# Reading a nanobody interface with an Aspergillus ABM domain-containing protein

The starting design is a nanobody that sits across a helical face and adjoining strand of its target, an ABM domain-containing protein from Aspergillus.

Target sequence: MSSDAIYNIVKLVPKPGKYDEVVEAFAALAKHIETHEPKTQIYFAIRPEGTDELIIVEKYTDAANLKEHALTQEFKNFSRRLAPCLAQPPEMKRSKFLTGFDGRSKI

Starting nanobody: QLQLVESGGGLVQAGGSLRLSCTASGSTIRMGWFRQGPGKEREFVAVIEWDDGDTYYVDSVKGRFTISRDNAKNTLYLQMNSLKSEDTAVYYCAATSLDDEGLQFYWGKGTRVTVSS

Predicted complex (target, then binder):
Amino acid sequence: MSSDAIYNIVKLVPKPGKYDEVVEAFAALAKHIETHEPKTQIYFAIRPEGTDELIIVEKYTDAANLKEHALTQEFKNFSRRLAPCLAQPPEMKRSKFLTGFDGRSKI
Amino acid sequence: QLQLVESGGGLVQAGGSLRLSCTASGSTIRMGWFRQGPGKEREFVAVIEWDDGDTYYVDSVKGRFTISRDNAKNTLYLQMNSLKSEDTAVYYCAATSLDDEGLQFYWGKGTRVTVSS
């Protein structure tokens, strides 16, 4: 387990009528990552209750993993599909692990 | 912190041309343009990938606008030809940077383009 793990928190705010399309675009990307980018350890979206927003939680093994992911054609396709659907720019919070756990021991 | 400095906005007659510039203070992996017209939501215009130069445009500007880059100057351009009144907007430069702590998204302060009839 590398101590170089990188966390990222992203807020997306879809335009009215575009929520489902943003969710579908994310789901397609997440399925690709789960299958083909095994170094990416966390990649999911959640909806804050009472909002039409998405919060994406991401965890990469290290900076090389994040760079490879960001330069994939699948991430480029996702970004292009998303751009006309958002009411505001994505808000991104670069983060480092502070404390707690994000998975159980394998044993 | 990445800074984006836009220039090139102004008043232009319909059918005319204008070139916008945006200089980034550091490395980026993707840059693009958004715009916000009077009383409208901000909308996507064009994007360019910094590594391979691949581009994408919203349909309403295809054939009229060209996004390009100068890697040596770390500068993004938008060449706008055959301008129409509906192109009147504040144009925002946008960039995605990538470092050891992740992706970050940045906006410029915008440059105003007014197309008169």

Numbering is sequential along each chain and follows no antibody scheme. The binder's CDR1 loop meets the helices, while aspartates in CDR2 form salt bridges with target Lys76 and Arg80. CDR3 covers a hydrophobic patch that includes target Leu66, Ala70, Phe75 and Met92.

Every structure here, and every gain, loss or tie in binding, is computed rather than measured. Each variant is made from, and compared with, the baseline: the best design so far.

1. Q: Binder Glu49 in CDR2 rests against target Lys76, and binder Glu101 in CDR3 against target Arg94. True or false: E49Y with E101D would cost some binding. A: True, predicted binding falls, and the variant cannot be placed reliably. Removing one acid and shortening another, both beside positive charges, could each contribute.

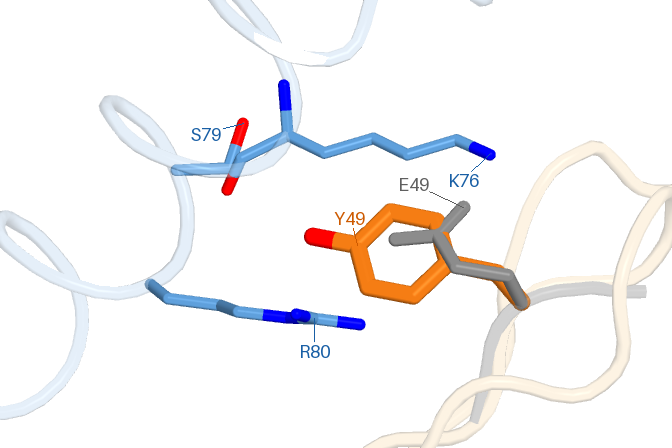
E49Y overlaid on the baseline pose near target Lys76, Ser79 and Arg80, with the old side chain gray, the new one orange and target residues blue. Only one of the repeated predictions is pictured each time, with dashes for its possible hydrogen bonds; the discussion ignores those that don't recur across predictions.

2. Q: Binder Glu49 touches target Lys76, while Leu98 in CDR3 lies against target Leu66, Lys67 and Ala70. What happens to binding with E49R and L98I? A: It is predicted to weaken, and the pose is uncertain. Arginine may repel the lysine, or isoleucine's earlier branch may fit the helix poorly.

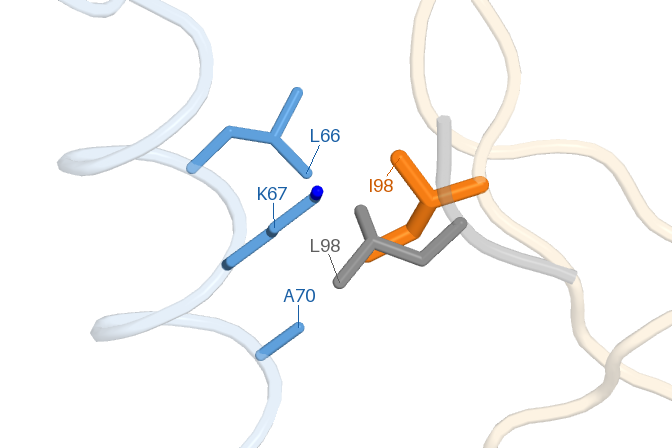
L98I overlaid on the baseline pose, with target Leu66, Lys67 and Ala70.

3. Q: Binder Ile29 in CDR1 only grazes target Ala70 and Leu71. Is binding better after I29Y, or not? A: Not. The prediction is worse, with no dependable pose. A bulky aromatic ring may be hard to accommodate here.

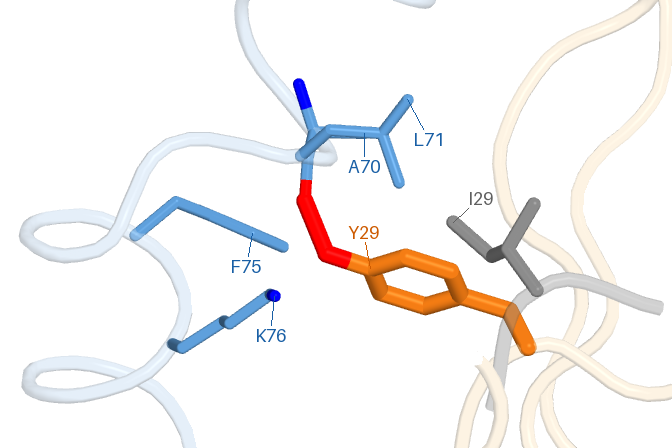
I29Y near target Ala70, Leu71, Phe75 and Lys76.

4. Q: Binder Arg30 in CDR1 hydrogen-bonds to the backbone of target Ala70, and Phe105 in CDR3 covers target Pro89, Pro90 and Met92. True or false: R30W with F105K would weaken binding. A: True, modelled binding drops, and no clear pose emerges. Losing arginine's hydrogen bond and putting a charge on a nonpolar surface are both plausible causes.

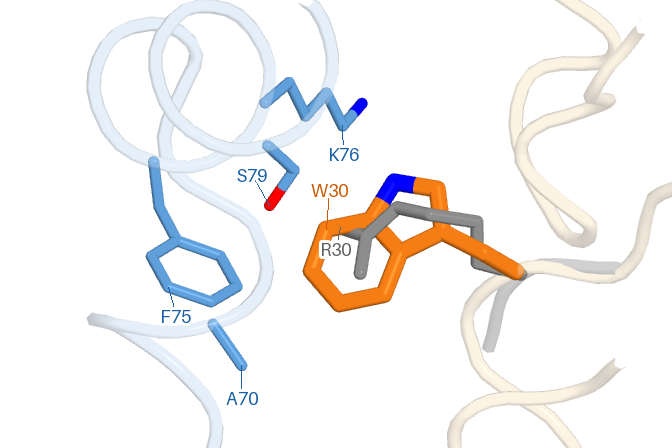
R30W overlaid on the baseline pose, with target Ala70, Phe75, Lys76 and Ser79.

5. Q: Binder Leu98 contacts target Leu66, Lys67 and Ala70, while Gln104, also in CDR3, brushes target Met92 and Arg94. What happens if we go with L98W and Q104Y? A: Nothing much; predicted binding is roughly unchanged, so the start remains the baseline. The tryptophan keeps target Lys67 and Ala70, and the tyrosine meets target Leu86, Pro89 and Pro90. The pose shifts, and target Lys76 trades its salt bridges with binder Asp51 and Asp52 for one with binder Glu49. Gains and losses seem to cancel.

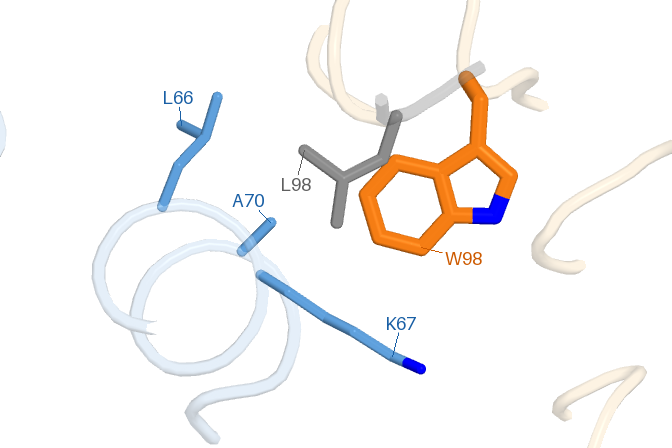
L98W beside target Leu66, Lys67 and Ala70.

6. Q: In CDR3, Leu103 touches target Ala70, Phe75 and Met92, and binder Phe105 covers target Pro89, Pro90 and Met92. Is binding better after L103M with F105L, or not? A: Better, the prediction says, and both edits enter the baseline. The methionine lies against target Phe75, the leucine against target Pro90 and Met92, and binder Arg42 now reaches target Pro89. A flexible chain and a smaller neighbor may settle more comfortably, though this comparison cannot divide the credit.

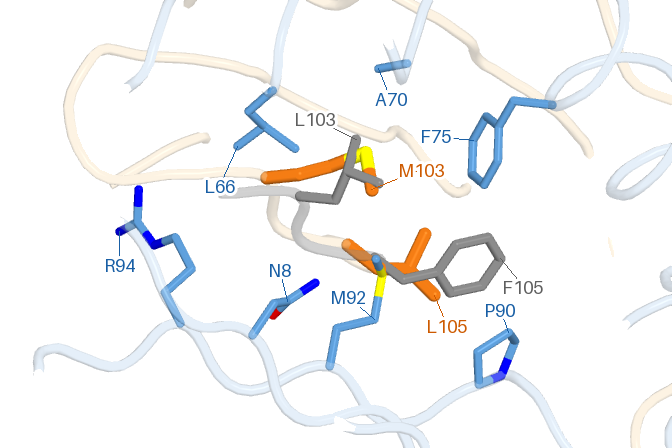
L103M and F105L among target residues including Phe75, Pro90 and Met92.

7. Q: Binder Arg30 now leans on target Phe75, and Tyr56, at the end of CDR2, on target Ser79 and Arg80. True or false: R30L with Y56W would cost binding. A: True, and the predicted loss is large, leaving no trustworthy pose. Leucine's side chain cannot hydrogen-bond and tryptophan may crowd the helix, so either could be responsible.

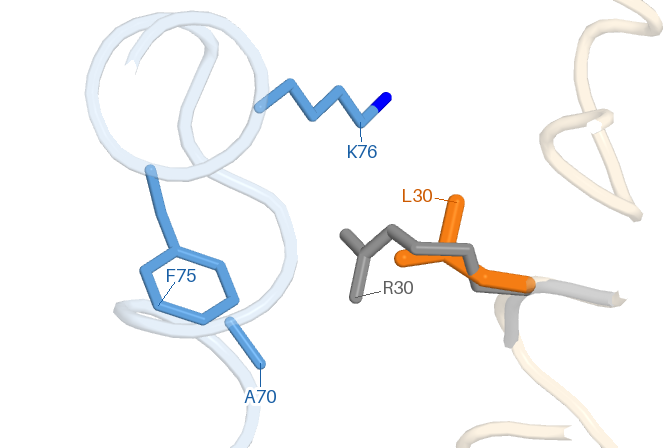
R30L overlaid on the baseline pose, with target Ala70, Phe75 and Lys76.

8. Q: Binder Gln104 now hydrogen-bonds to the backbone of target Met92 and rests on target Arg94. What happens with Q104S? A: Computed binding gets weaker. Serine only skims target Arg94 and is probably too short for the backbone bond. Binder Glu101 gains a salt bridge and a backbone hydrogen bond to that arginine, but binder Asp52 loses its bridge to target Lys76.

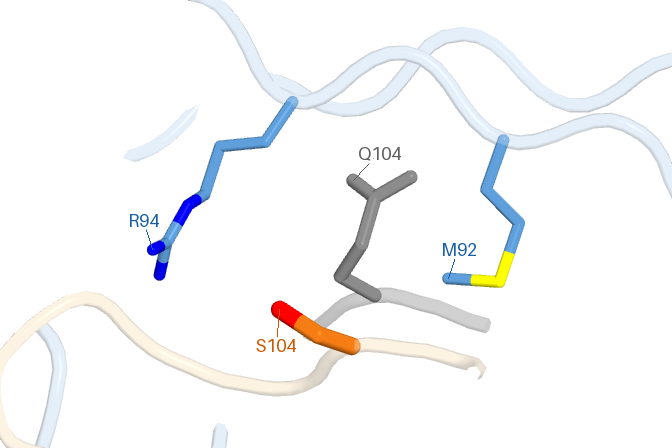
Q104S beside target Met92 and Arg94.

9. Q: Binder Arg30 lies against target Phe75. Is binding better after R30K, or not? A: Far better in the prediction, and R30K joins the baseline. Lysine hydrogen-bonds to target Ser79, and binder Met103 gains target Ala70, although binder Phe44 leaves target Pro84. With the charge unchanged, the likely advantage is geometry: lysine's compact tip may suit the serine better than arginine's broad one.

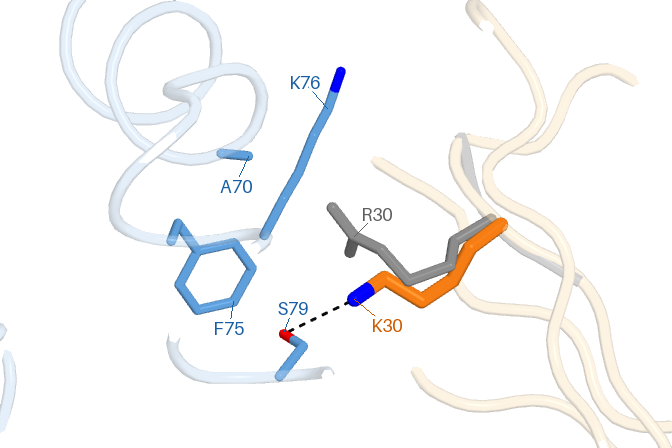
R30K with target Ala70, Phe75, Lys76 and Ser79.

10. Q: Binder Ile29 still makes only glancing contact with target Ala70 and Leu71. True or false: I29F would cost some binding. A: True, binding is expected to fall. The ring does settle against both residues, but binder Met103 loses target Ala70 and Phe75. Extra packing in one loop apparently disturbs another, and tyrosine also fares poorly here.

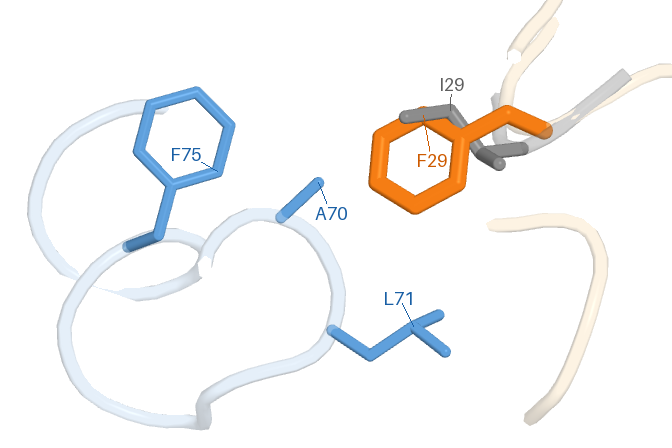
I29F beside target Ala70, Leu71 and Phe75.

11. Q: Binder Thr55 makes a backbone hydrogen bond to target Arg80, and binder Tyr56 spans target Ser79, Arg80 and Ala83. What happens with T55N and Y56R? A: Predicted binding gets much weaker, and the placement is unreliable. Replacing the ring with a positive charge beside target Arg80 is a likely problem, though the asparagine may also matter.

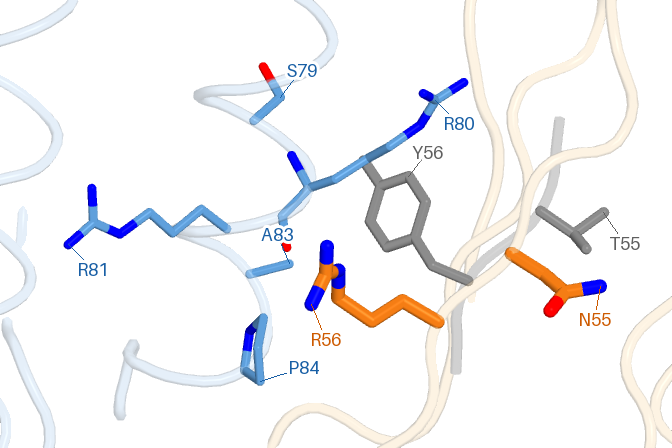
T55N and Y56R near target Ser79, Arg80, Arg81, Ala83 and Pro84.

12. Q: Binder Met103 nestles among target Leu66, Ala70, Phe75 and Met92. Is binding better after the reversal M103L, or not? A: Not. It is modelled as worse. Leucine keeps the other contacts but misses target Phe75. This lone edit suggests that methionine's longer, unbranched chain fits the patch better.

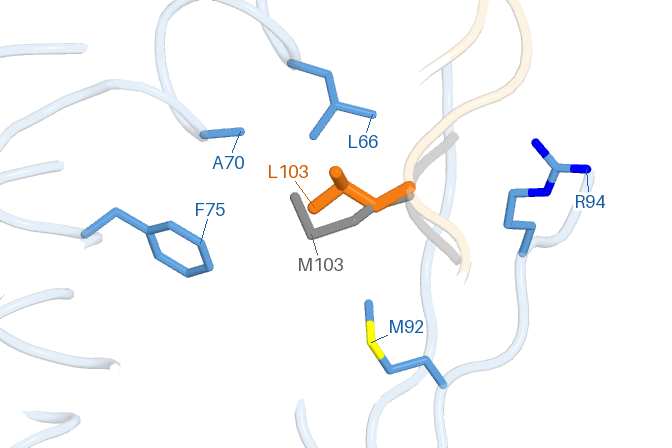
M103L among target Leu66, Ala70, Phe75 and Met92.

13. Q: Binder Met103 occupies that same patch, while binder Leu105 lightly touches target Pro89, Pro90 and Met92. True or false: M103L with L105W would reduce binding. A: True, by a large predicted margin. The new leucine retains only target Leu66, and the tryptophan meets target Pro90. Binder Asp52 and Asp99 lose their salt bridges to target Lys76 and Arg94. The drop exceeds that of M103L alone, suggesting that the big ring pushes CDR3 out of place.

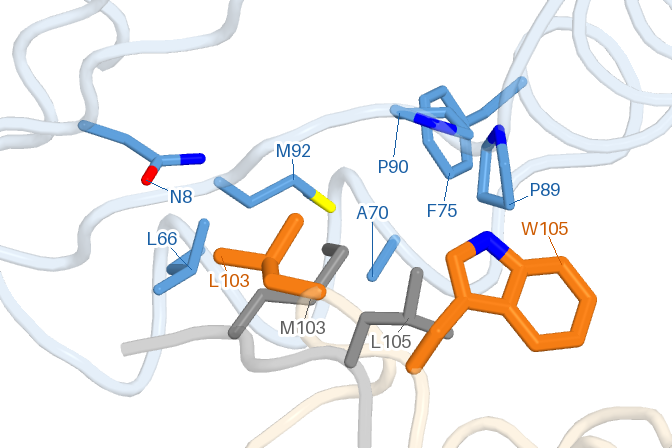
M103L and L105W with target residues including Leu66, Phe75, Pro90 and Met92.

14. Q: Binder Lys30 hydrogen-bonds to target Ser79. What happens if we go with K30G? A: Computed binding falls sharply, with no settled pose. Glycine has no side chain to reach the serine and may also loosen CDR1.

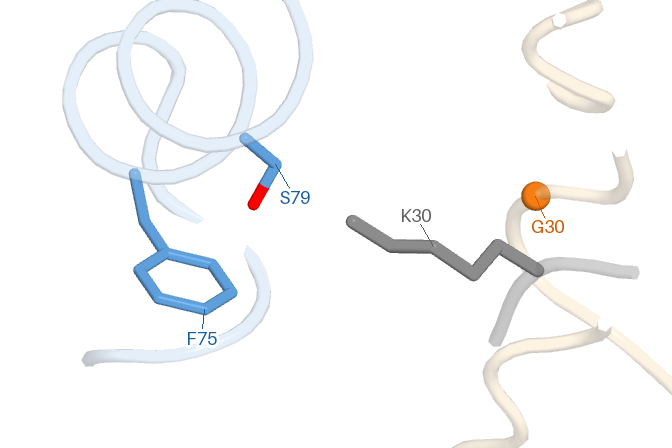
K30G near target Phe75 and Ser79.

15. Q: Binder Tyr56 lies along target Ser79, Arg80 and Ala83. Is binding better after Y56D, or not? A: Not. It is predicted to be far worse, and its position on the target is unclear. An acid might seem to suit the nearby arginine, but the ring's broad packing surface probably matters more.

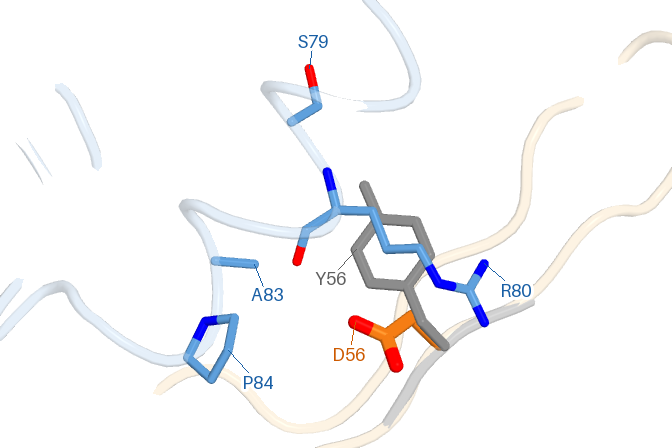
Y56D overlaid on the baseline pose, with target Ser79, Arg80, Ala83 and Pro84.

16. Q: Binder Thr96, near the start of CDR3, has no consistent contact with the target. True or false: T96L would cost some binding. A: False; predicted binding improves, and T96L is carried forward. Leucine reaches target Phe75 and Met92, so a longer, nonpolar side chain appears to fill unused space over the hydrophobic patch.

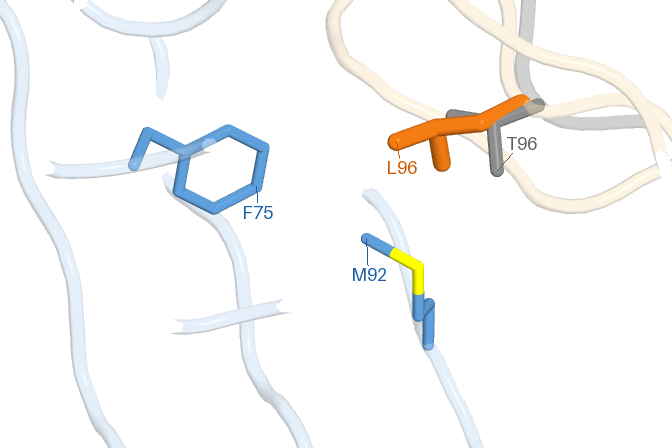
T96L beside target Phe75 and Met92.

17. Q: Binder Asp52 forms a salt bridge with target Lys76, and Gly102 in CDR3 just grazes target Ile6, Leu66 and Arg94. What happens with D52Y and G102W? A: Modelled binding gets far weaker, without a reliable pose. Tyrosine cannot keep the charge pair, and tryptophan may crowd the site or strain the loop. Their effects cannot be separated here.

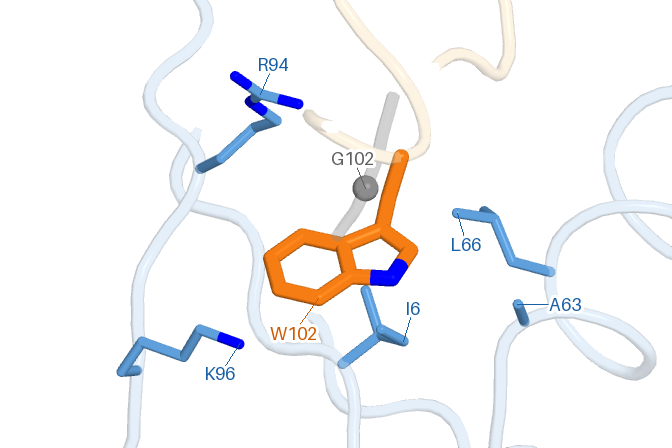
G102W overlaid on the baseline pose, with target Ile6, Ala63, Leu66, Arg94 and Lys96.

18. Q: Binder Glu49 touches target Lys76, and binder Met103 now contacts target Leu66, Ala70 and Met92. Is binding better after E49D with M103L, or not? A: Not. The prediction is far worse. Aspartate still touches the lysine, leucine loses target Ala70, and binder Tyr56 trades target Ala83 for Pro84. M103L probably contributes, but these modest contact changes do not explain so large a drop.

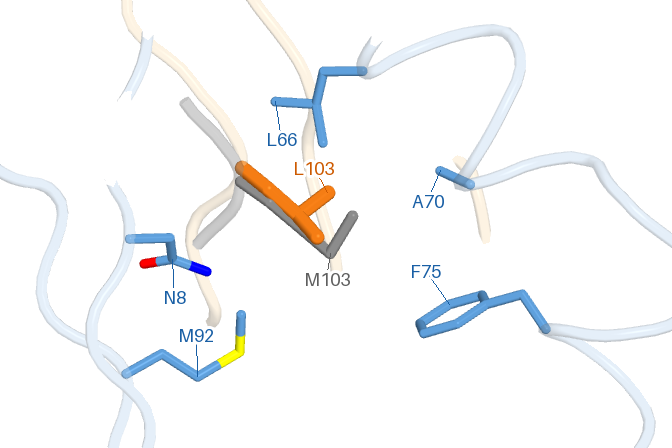
M103L with target Asn8, Leu66, Ala70, Phe75 and Met92.

The best design overall carries R30K, T96L, L103M and F105L. It has a confidently modelled interface and is predicted to bind far better than the start.

Final nanobody: QLQLVESGGGLVQAGGSLRLSCTASGSTIKMGWFRQGPGKEREFVAVIEWDDGDTYYVDSVKGRFTISRDNAKNTLYLQMNSLKSEDTAVYYCAALSLDDEGMQLYWGKGTRVTVSS

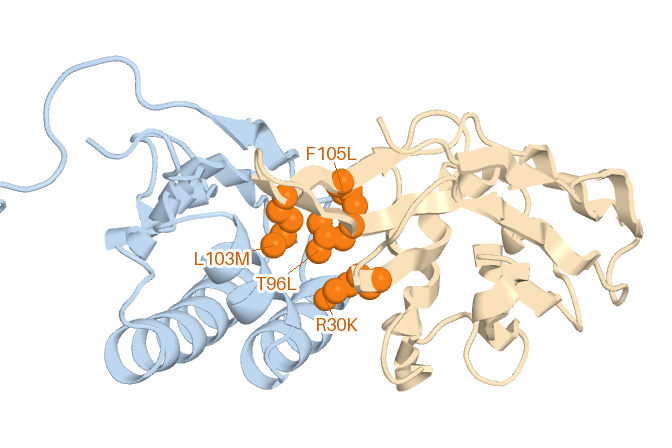
The whole final complex, with the target pale blue, the binder pale orange and side chains that differ from the start as orange spheres.

Over the target's hydrophobic patch of Leu66, Ala70, Phe75 and Met92, the predictions favor medium-sized nonpolar side chains: binder Leu96, Leu98 and Met103, with methionine preferred to leucine at 103. Along the helix bearing target Ser79, they favor lysine at binder position 30 for its hydrogen bond and tyrosine at 56 for its packing.

Around this core, the favored design matches the target's positive charges with acids. Binder Glu49, Asp51 and Asp52 surround target Lys76, binder Asp54 pairs with target Arg80, and binder Asp99 with target Arg94. Binder Gln104 adds a polar side chain long enough to hydrogen-bond to the target's strand.

The predictions argue against aromatic rings at binder position 29, tryptophan at 105, and cutting the side chains at 30, 56 or 104 down to very small ones. Replacing the acids at 49 and 52 also looks risky, although those edits appear only alongside others. Added bulk looks most useful where it fills a gap without displacing the contacts already there.